# Editing a minibinder against EspG1

The target is the ESX-1 secretion-associated protein EspG1 from Corynebacterium.

Target sequence: MSFGFLFFVPSPDTGTPDGYLPDNALLSLANEHMNTLEAADTATTVDLGQKEPPTWDEAAANAPAQIIDLAGWVNHHADLGAHDPNLPPAFRFLSVSEYPVTPECGVLHIAVPFSTAEVTGRHFQFKAAELGVCMVDDMEQVWVNPTGGDSGLRMRDSLDTVTTHVDRASILAVLGEDVDRRRRADQGIPFVVLEVNGDDSTAPVPGVRYVQAALTGAGWVVEYRTANRHYRLDDGEIDAGNALDSITTVLAEYASGDSASFLAHRWSDASAELMM

Starting binder: MLTKEEKIKIAIELLEEILNAKDVEELEEKLDEFEDVLVNNLDDEELDEISEKLKEYVEEYKDDEQLQLIFELVEQVIKHAEITRHIQKQSKQ

Predicted structure:
Amino acid sequence: MSFGFLFFVPSPDTGTPDGYLPDNALLSLANEHMNTLEAADTATTVDLGQKEPPTWDEAAANAPAQIIDLAGWVNHHADLGAHDPNLPPAFRFLSVSEYPVTPECGVLHIAVPFSTAEVTGRHFQFKAAELGVCMVDDMEQVWVNPTGGDSGLRMRDSLDTVTTHVDRASILAVLGEDVDRRRRADQGIPFVVLEVNGDDSTAPVPGVRYVQAALTGAGWVVEYRTANRHYRLDDGEIDAGNALDSITTVLAEYASGDSASFLAHRWSDASAELMM
Amino acid sequence: MLTKEEKIKIAIELLEEILNAKDVEELEEKLDEFEDVLVNNLDDEELDEISEKLKEYVEEYKDDEQLQLIFELVEQVIKHAEITRHIQKQSKQ
């Protein structure tokens, strides 16, 4: 049994704004694309008499450049692994169920073996985030939400969904949904991590490699990491009656590079506590 | 009772096994074992040493585009382990 990933770019022609879309809106778009793919396959599929598939040039003419680039990247690595048994084992890690992968109806759907889906999915996640391509799997899990653009940061939540447009609105939406999932399922720890994409020297607050917020059994914990120290936000900085807003404000100061506001909070060195 | 040096050696040996995995199933198995060791057995200083070792591999194999894909995964596992340890330690309170 194969596991599938769907890759797409929202179109302005759908009425979708160029700004950030929350994950549930992405899932709705993904379902529309999957329905279109299924309808197209039904209209052209016959036993053994299937119509000739489109050439790469025909598929490329109808797909966004980012989708073409992703398909080319996947085919390059899969081809290396398929044709040279002397290649290092890592090239065999991009296992796709059908090679080559080709865009259809402006999107890319890739089937992979279940046994390799986690590793292959992580490879796809890194590349899709780099290219600004939406990535969703067959279980309706968002892996990459690139809508709104690339802020130079990566936001990860407790489901390991990567969001590339990191500002106050996206932080509140992602963290708020993570909290709501915990409330509904009564398990897991809601959290977000904001981390630099690339060299640490590009951090929006100089010297701060990442900042995280987590809702533990003991309450909210907000921490940031420098090269060799951890700092924890004092509990008094968190308005108990409006905790999500308090925490989102601190994270948004980091994301926007407002170093003065971010560093002015009461931070305590927690490094010794985290040394086992 | 493992010393700091013994824990780092075990983690580096697992990292080297990841780089030499013969197929994706072995890679997944070794990544899971590596993450488990990082989360449950190392402190922040020990994780930093593993991260520095990874940087050495990234430079040594800079022309191997296949291994660079693996190093991206390992880099994320190390970052995730650090974050997970912090969350787990607070939950034990």
């Amino acid at each position: 049994m194969s596991f599938g990933f769907l890759f797409f770019v929202p179109s302005p022609d759908t009425g979708t704004p160029d700004g950030y879309l929350p994950d549930n809106a992405l899932l709705s778009l993904a379902n529309e694309h999957m329905n279109t793919l299924e309808a197209a396959d039904t209209a052209t599929t016959v036993d053994l008499g299937q119509k000739e598939p489109p050439t790469w040039d025909e598929a490329a003419a109808n797909a966004p450049a980012q989708i073409i680039d992703l398909a080319g990247w996947v085919n390059h690595h899969a081809d290396l692994g398929a044709h040279d048994p002397n290649l290092p084992p890592a090239f065999r890690f991009l296992s796709v169920s059908e090679y080559p992968v080709t865009p259809e109806c402006g999107v890319l759907h890739i089937a992979v073996p279940f046994s390799t889906a986690e590793v292959t999915g992580r490879h796809f996640q890194f590349k899709a985030a780099e290219l600004g391509v939406c990535m969703v799997d067959d279980m309706e899990q968002v892996w990459v939400n690139p809508t709104g653009g690339d802020s130079g940061l990566r936001m990860r939540d407790s489901l390991d969904t990567v969001t590339t447009h990191v500002d106050r609105a996206s932080i509140l939406a992602v963290l708020g949904e993570d909290v709501d999932r915990r409330r509904r399922a009564d398990q897991g720890i809601p959290f977000v991590v904001l981390e630099v994409n690339g060299d640490d020297s590009t951090a929006p607050v100089p010297g701060v490699r990442y900042v995280q917020a987590a809702l533990t059994g003991a309450g909210w914990v907000v921490e940031y990491r420098t090269a060799n120290r951890h700092y924890r936000l004092d509990d008094g900085e968190i308005d108990a009656g409006n905790a999500l807003d308090s925490i989102t404000t601190v994270l948004a100061e980091y994301a926007s590079g407002d170093s003065a506001s971010f560093l002015a909070h009461r931070w305590s060195d927690a490094s010794a506590e985290l040394m086992m | 009772m493992l010393t700091k040096e013994e824990k780092i050696k075990i983690a580096i040996e697992l990292l080297e096994e990841i780089l030499n995995a013969k197929d994706v199933e072995e890679l997944e198995e070794k990544l899971d074992e590596f993450e488990d060791v990082l989360v449950n057995n190392l402190d922040d200083e020990e994780l930093d040493e593993i991260s520095e070792k990874l940087k050495e591999y990234v430079e040594e194999y800079k022309d191997d585009e296949q291994l660079q894909l693996i190093f991206e995964l390992v880099e994320q596992v190390i970052k995730h382990a650090e974050i997970t340890r912090h969350i787990q330690k607070q939950s034990k309170q």

All structures, and all verdicts on whether binding rises, falls or holds, are computed rather than measured.

## 1. p.Glu72Gln and p.Leu73Phe

What happens when binder Glu72, against target Phe126, becomes glutamine, and Leu73, against target Arg122, His123 and Phe126, becomes phenylalanine?

The pair is predicted to diminish binding, so the starting design remains the parent, the design being edited. Both positions keep their partners and Phe73 adds target Val119, but binder Val24 loses it, suggesting crowding.

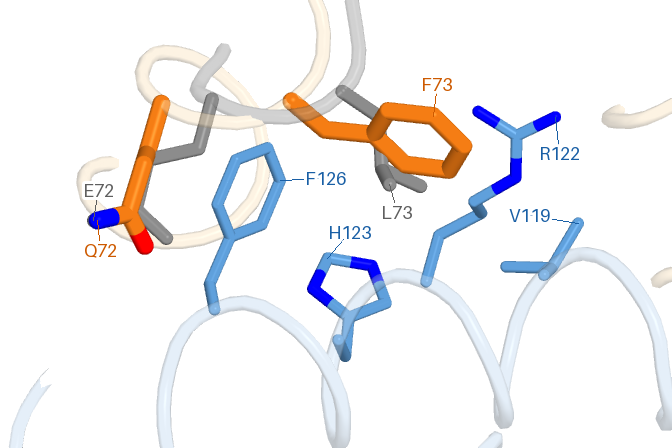
Edits p.Leu73Phe and p.Glu72Gln, old side chains gray and new orange, with target Val119, Arg122, His123 and Phe126 in blue. In every panel, a dashed line is a polar contact in that particular model; the discussion ignores those that don't recur across predictions.

## 2. p.Ala21Val

Binder Ala21, in a loop, grazes target Pro89 and Phe93; what does valine do there?

Predicted binding is essentially unchanged, and the parent stays. Val21 only brushes target Phe93, probably too lightly to matter.

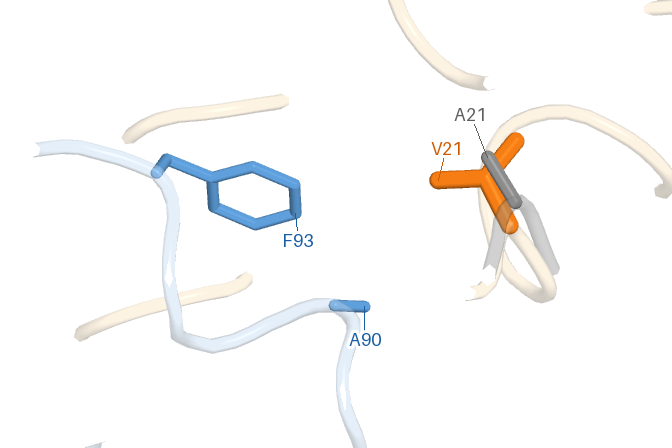
Edit p.Ala21Val with target Ala90 and Phe93.

## 3. p.Lys22Arg, p.Leu69Arg and p.Ile70Ala

Binder Lys22 skims target Pro89, Leu69 rests on target Trp73 and His77, and Ile70 on target Phe93. How do arginine, arginine and alanine fare in their places?

They are predicted to diminish binding greatly and are dropped. The variant cannot be placed reliably on the target. Burying a charge while removing hydrophobic bulk may disrupt this aromatic patch.

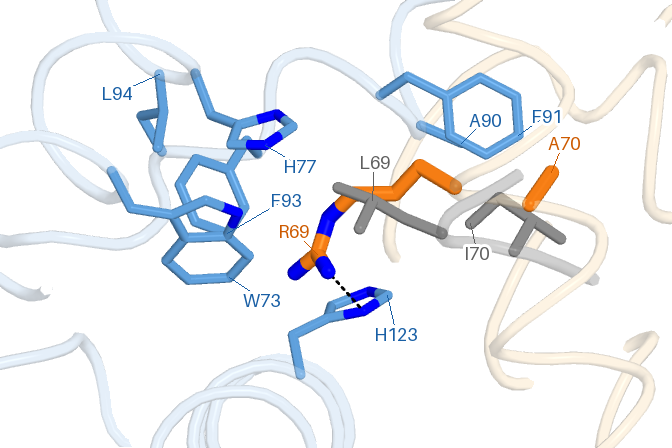
Edits p.Leu69Arg and p.Ile70Ala with target Trp73, His77 and Phe93.

## 4. p.Glu72Gly, p.Leu73Arg and p.Ile83Val

What if binder Glu72 and Leu73, both against target Phe126, change along with Ile83, which contacts target Val193 and Tyr210?

Predicted binding falls steeply, and the parent is kept. Gly72 makes no lasting contact, Val83 keeps only target Val193, and Arg73 lies against target Arg122. Charge repulsion, reduced packing and a helix loosened by glycine could all contribute.

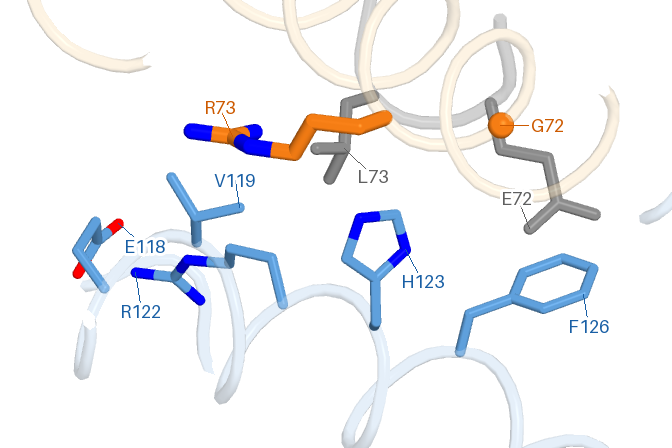
Edits p.Leu73Arg and p.Glu72Gly with target Arg122, His123 and Phe126.

## 5. p.Glu28Asp

Binder Glu28, in helix 2, touches target Val119 near the similarly charged Glu118. Does shortening it matter?

Modelled binding holds steady, so the edit is not kept. Asp28 retains the contact and escapes the nearby charge, suggesting that the repulsion costs little.

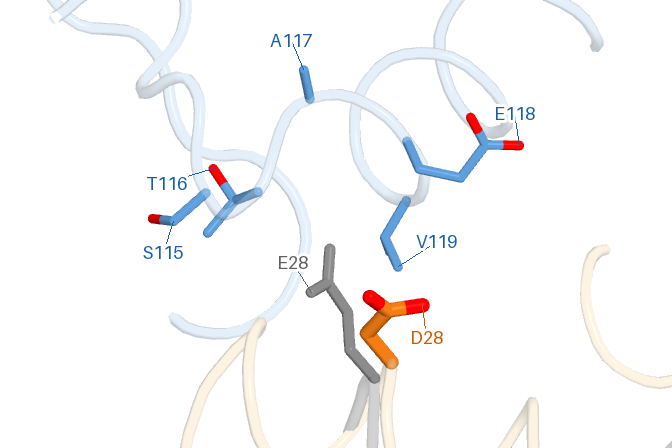
Edit p.Glu28Asp with target Glu118 and Val119.

## 6. p.Lys22Phe, p.Val24Asp and p.Glu65Ile

Binder Lys22 grazes target Pro89, Val24 nestles among target Phe93, Thr116 and Val119, and Glu65 hydrogen-bonds to target His76. What follows from replacing all three?

The variant is predicted to diminish binding sharply and is discarded. Phe22 settles on target Pro89, Asp24 trades target Val119 for hydrogen bonding with Ser95, and Ile65 loses the histidine bond. The new contacts may not repay that loss and the burial of an acid.

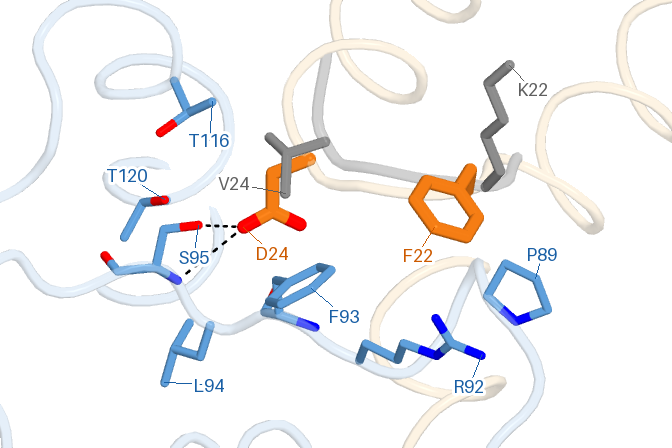
Edits p.Val24Asp and p.Lys22Phe with target Pro89, Phe93, Ser95 and Thr116.

## 7. p.Leu73Phe and p.Ile87Arg

Binder Leu73 meets target Arg122, His123 and Phe126, while Ile87 meets target Ile189, Phe191 and Ala214. How are larger residues received?

Weaker binding is predicted, and the parent stands. Phe73 loses target Phe126, while Arg87 hydrogen-bonds to target Gln212 but leaves Ile189. Both sites may prefer compact aliphatic side chains.

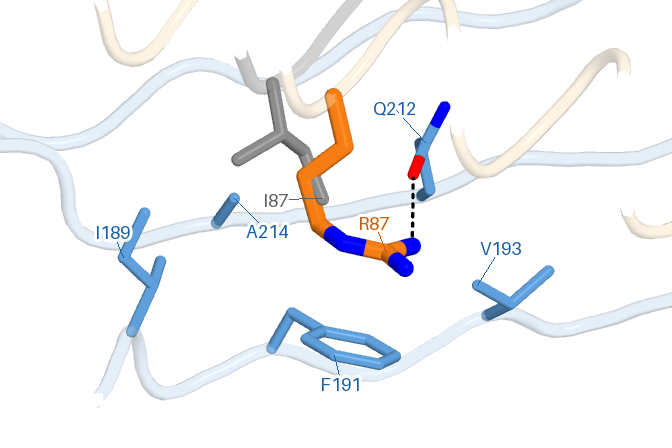
Edit p.Ile87Arg with target Ile189, Phe191, Gln212 and Ala214.

## 8. p.Asp43Asn and p.Gln90Arg

Binder loop residue Asp43 brushes target Leu274 and Met275, and Gln90 lies on target Val221. What does a shift toward positive charge do?

It is predicted to boost binding, and this variant becomes the parent. Asn43 contacts target Met275 and hydrogen-bonds to its backbone. Arg90 keeps target Val221 and forms salt bridges with target Glu223 and Glu273, which plausibly outweigh repulsion from nearby Arg232. Neither edit is tested alone.

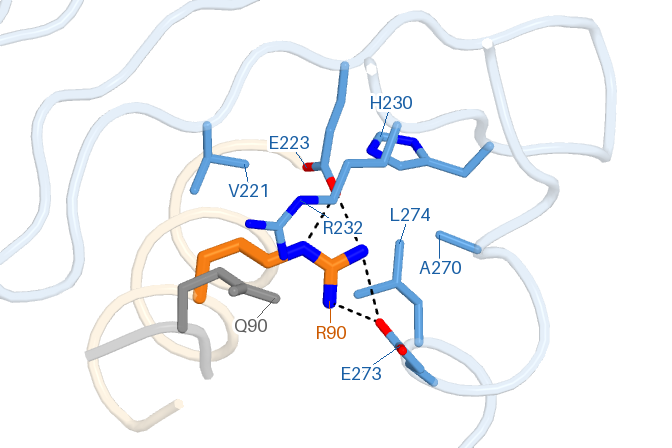
Edit p.Gln90Arg with target Val221, Glu223, Arg232 and Glu273.

## 9. p.Gln66Tyr, p.Gln88Val and p.Ser91Ala

Binder Gln66 hydrogen-bonds to target His77 and touches Leu80 and Phe91. Binder Gln88 has no regular partner, and Ser91 skims target Ile189 and Thr216. What if all become more hydrophobic?

Together the edits are predicted to diminish binding, and none is retained. Tyr66 adds target Leu87 and Pro88 but gives up the hydrogen bond, possibly a poor exchange. Contacts at the other positions are unchanged.

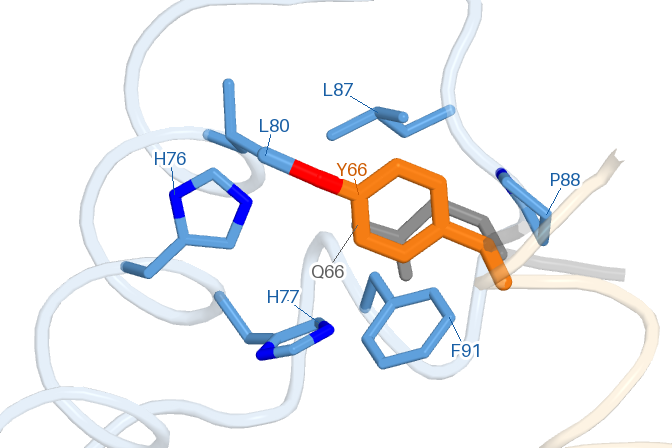
Edit p.Gln66Tyr with target His77, Leu80, Leu87, Pro88 and Phe91.

## 10. p.Leu27Gln, p.Glu65Arg and p.Ile87Leu

Binder Leu27 touches target Phe93 and Val119, Glu65 hydrogen-bonds to target His76, and Ile87 touches target Ile189 and Phe191. How does editing them together turn out?

Computed binding drops far below that of the parent, which stays. Gln27 loses target Val119, Leu87 loses target Ile189, and Arg65 merely grazes target His77. Losses at separate patches probably add up.

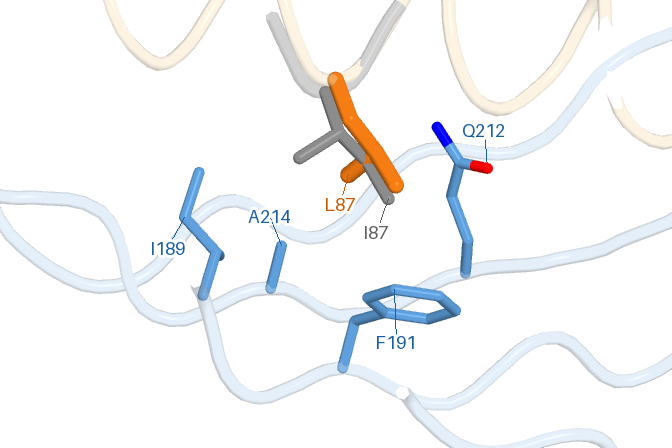
Edit p.Ile87Leu with target Ile189 and Phe191.

## 11. p.Glu28Gln

What comes of neutralizing binder Glu28, beside target Val119 and Glu118?

Binding is predicted to stay about level, and the parent is unchanged. Gln28 still touches target Val119, again suggesting that the charge matters little.

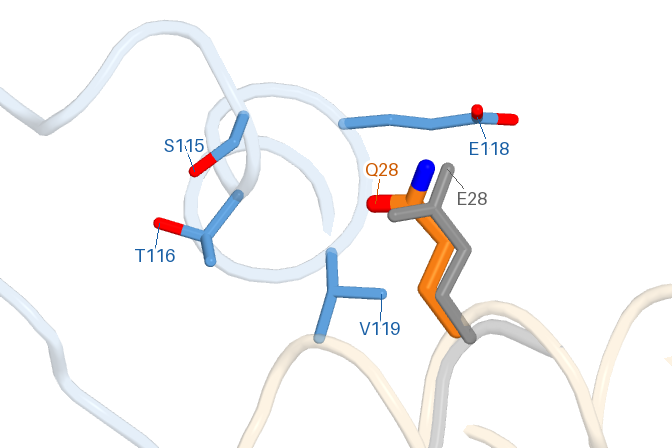
Edit p.Glu28Gln with target Glu118 and Val119.

## 12. p.Glu72Val

How does valine compare with binder Glu72 against target Phe126?

The prediction is much the same, so the parent remains. Val72 keeps the contact, although binder Leu73 and Gln76 lose theirs with that ring. This tolerance hints that p.Leu73Phe is the costlier edit in variant 1.

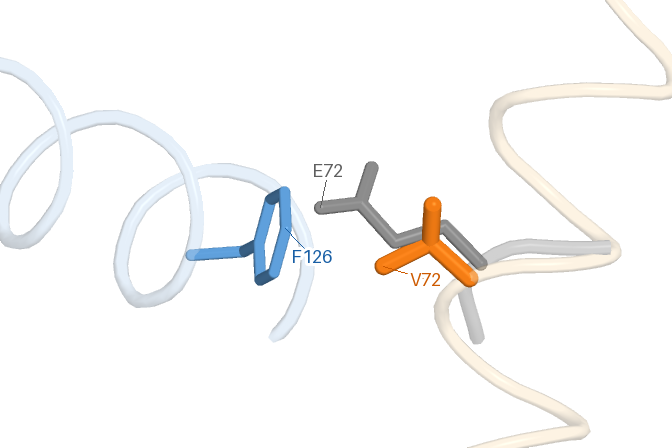
Edit p.Glu72Val with target Phe126.

## 13. p.Gln76His

Binder Gln76, in helix 4, leans on target Phe126; what does histidine change?

This single edit is predicted to boost binding and joins the parent. Binder His76 keeps that contact, reaches target Arg122 and Arg156, and hydrogen-bonds to target Asp160. Its ring likely suits this site by combining a flat packing surface with a hydrogen-bond donor.

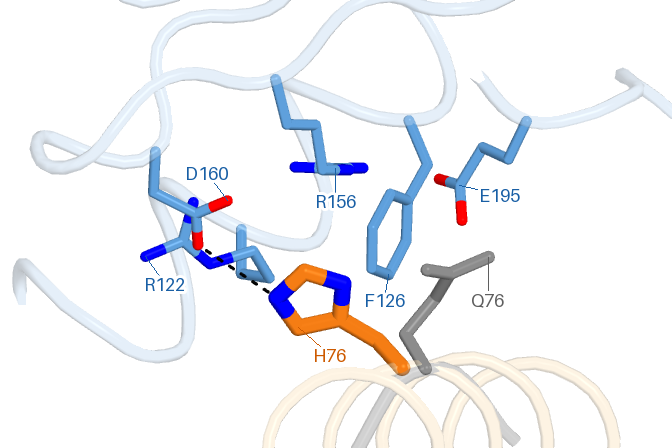
Edit p.Gln76His with target Arg122, Phe126, Arg156 and Asp160.

## 14. p.Glu28Gln, p.Glu45Ser and p.His86Phe

Binder Glu28 touches target Val119, Glu45 touches target Met275, and His86 hydrogen-bonds to target His230 beside Leu274. What is the effect of changing all three?

The combination is predicted to boost binding and is carried forward. Gln28 keeps its contact, Ser45 nearly lets go, and Phe86 moves onto target Gln212, Val221 and Glu223. Packing against these strands may help, but the effect of Ser45 cannot be separated out; p.Glu28Gln alone appears neutral.

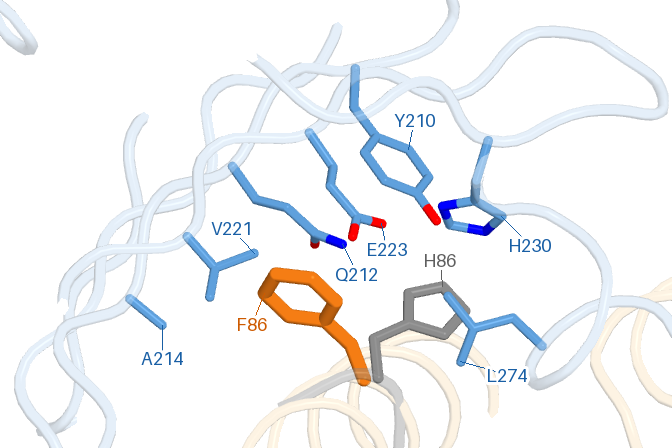
Edit p.His86Phe with target Gln212, Val221, Glu223 and His230.

## 15. p.Leu31Ile and p.Asn43Val

Binder Leu31 just reaches target Val119, and Asn43 lies against target Met275 and Met276. What do beta-branched replacements do?

They leave predicted binding roughly as it is and are not adopted. Ile31 has no stable contact, while Val43 keeps both methionines, so asparagine's polar group seems dispensable.

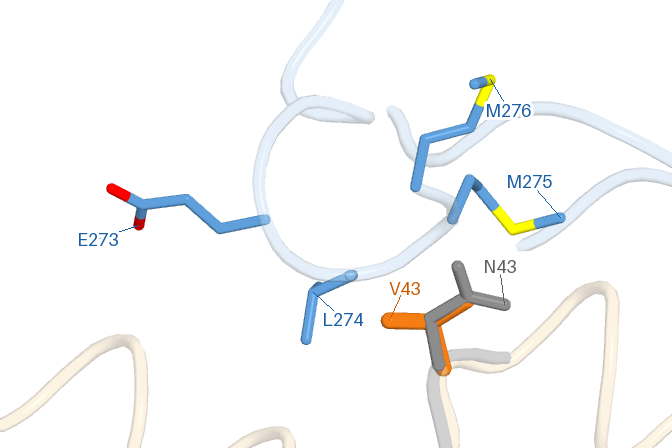
Edit p.Asn43Val with target Met275 and Met276.

## 16. p.Gln28Met and p.Ser91Phe

What if binder Gln28, on target Val119, and Ser91, lightly touching target Ile189 and Thr216, both turn hydrophobic?

The pair is predicted to diminish binding greatly and is set aside. Met28 keeps its contact and Phe91 engages both neighbours more fully, but binder Asp44 loses its packing and backbone hydrogen bond with target Leu274. The bulky ring may shift the binder, though neither edit is isolated.

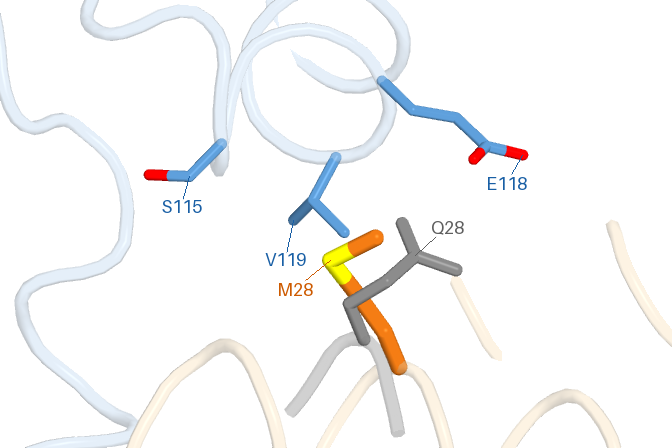
Edit p.Gln28Met with target Ser115, Glu118 and Val119.

## The resulting design

Variant 14 is the best overall, with predicted binding far above the start and a confidently modelled interface. It carries p.Glu28Gln, p.Asp43Asn, p.Glu45Ser, p.Gln76His, p.His86Phe and p.Gln90Arg.

Final binder: MLTKEEKIKIAIELLEEILNAKDVEELQEKLDEFEDVLVNNLNDSELDEISEKLKEYVEEYKDDEQLQLIFELVEHVIKHAEITRFIQKRSKQ

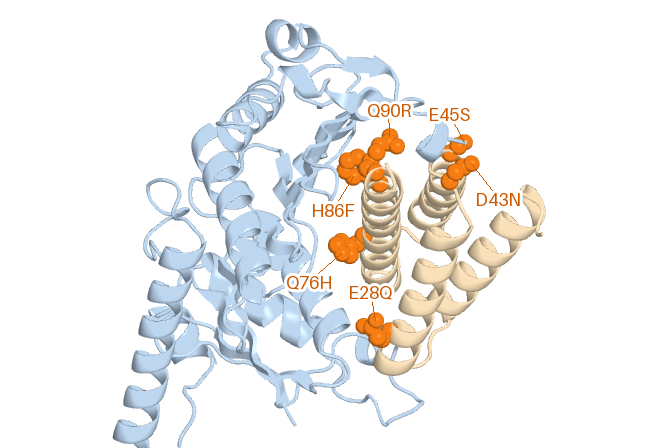
The final complex, target pale blue and binder pale orange, with side chains that differ from the start as orange spheres.

## What does EspG1 want from a binder?

The predictions favor an interface carried mainly by binder helix 4. The clearest preference is histidine at 76, facing target Phe126 and Asp160. Combined edits also support phenylalanine at 86 against target Val221, and arginine at 90 beside target Glu223 and Glu273.

Grouped edits likewise favor keeping the binder's aliphatic Val24, Leu27, Leu69, Ile70, Leu73, Ile83 and Ile87, along with Glu65 and Gln66 for hydrogen bonds to target His76 and His77. Binder positions 21, 28, 31, 43 and 72 tolerate some variation. The predictions disfavor variants that put charge at 24, 69, 73 or 87, or bulky rings at 66, 73 or 91, even when new contacts form.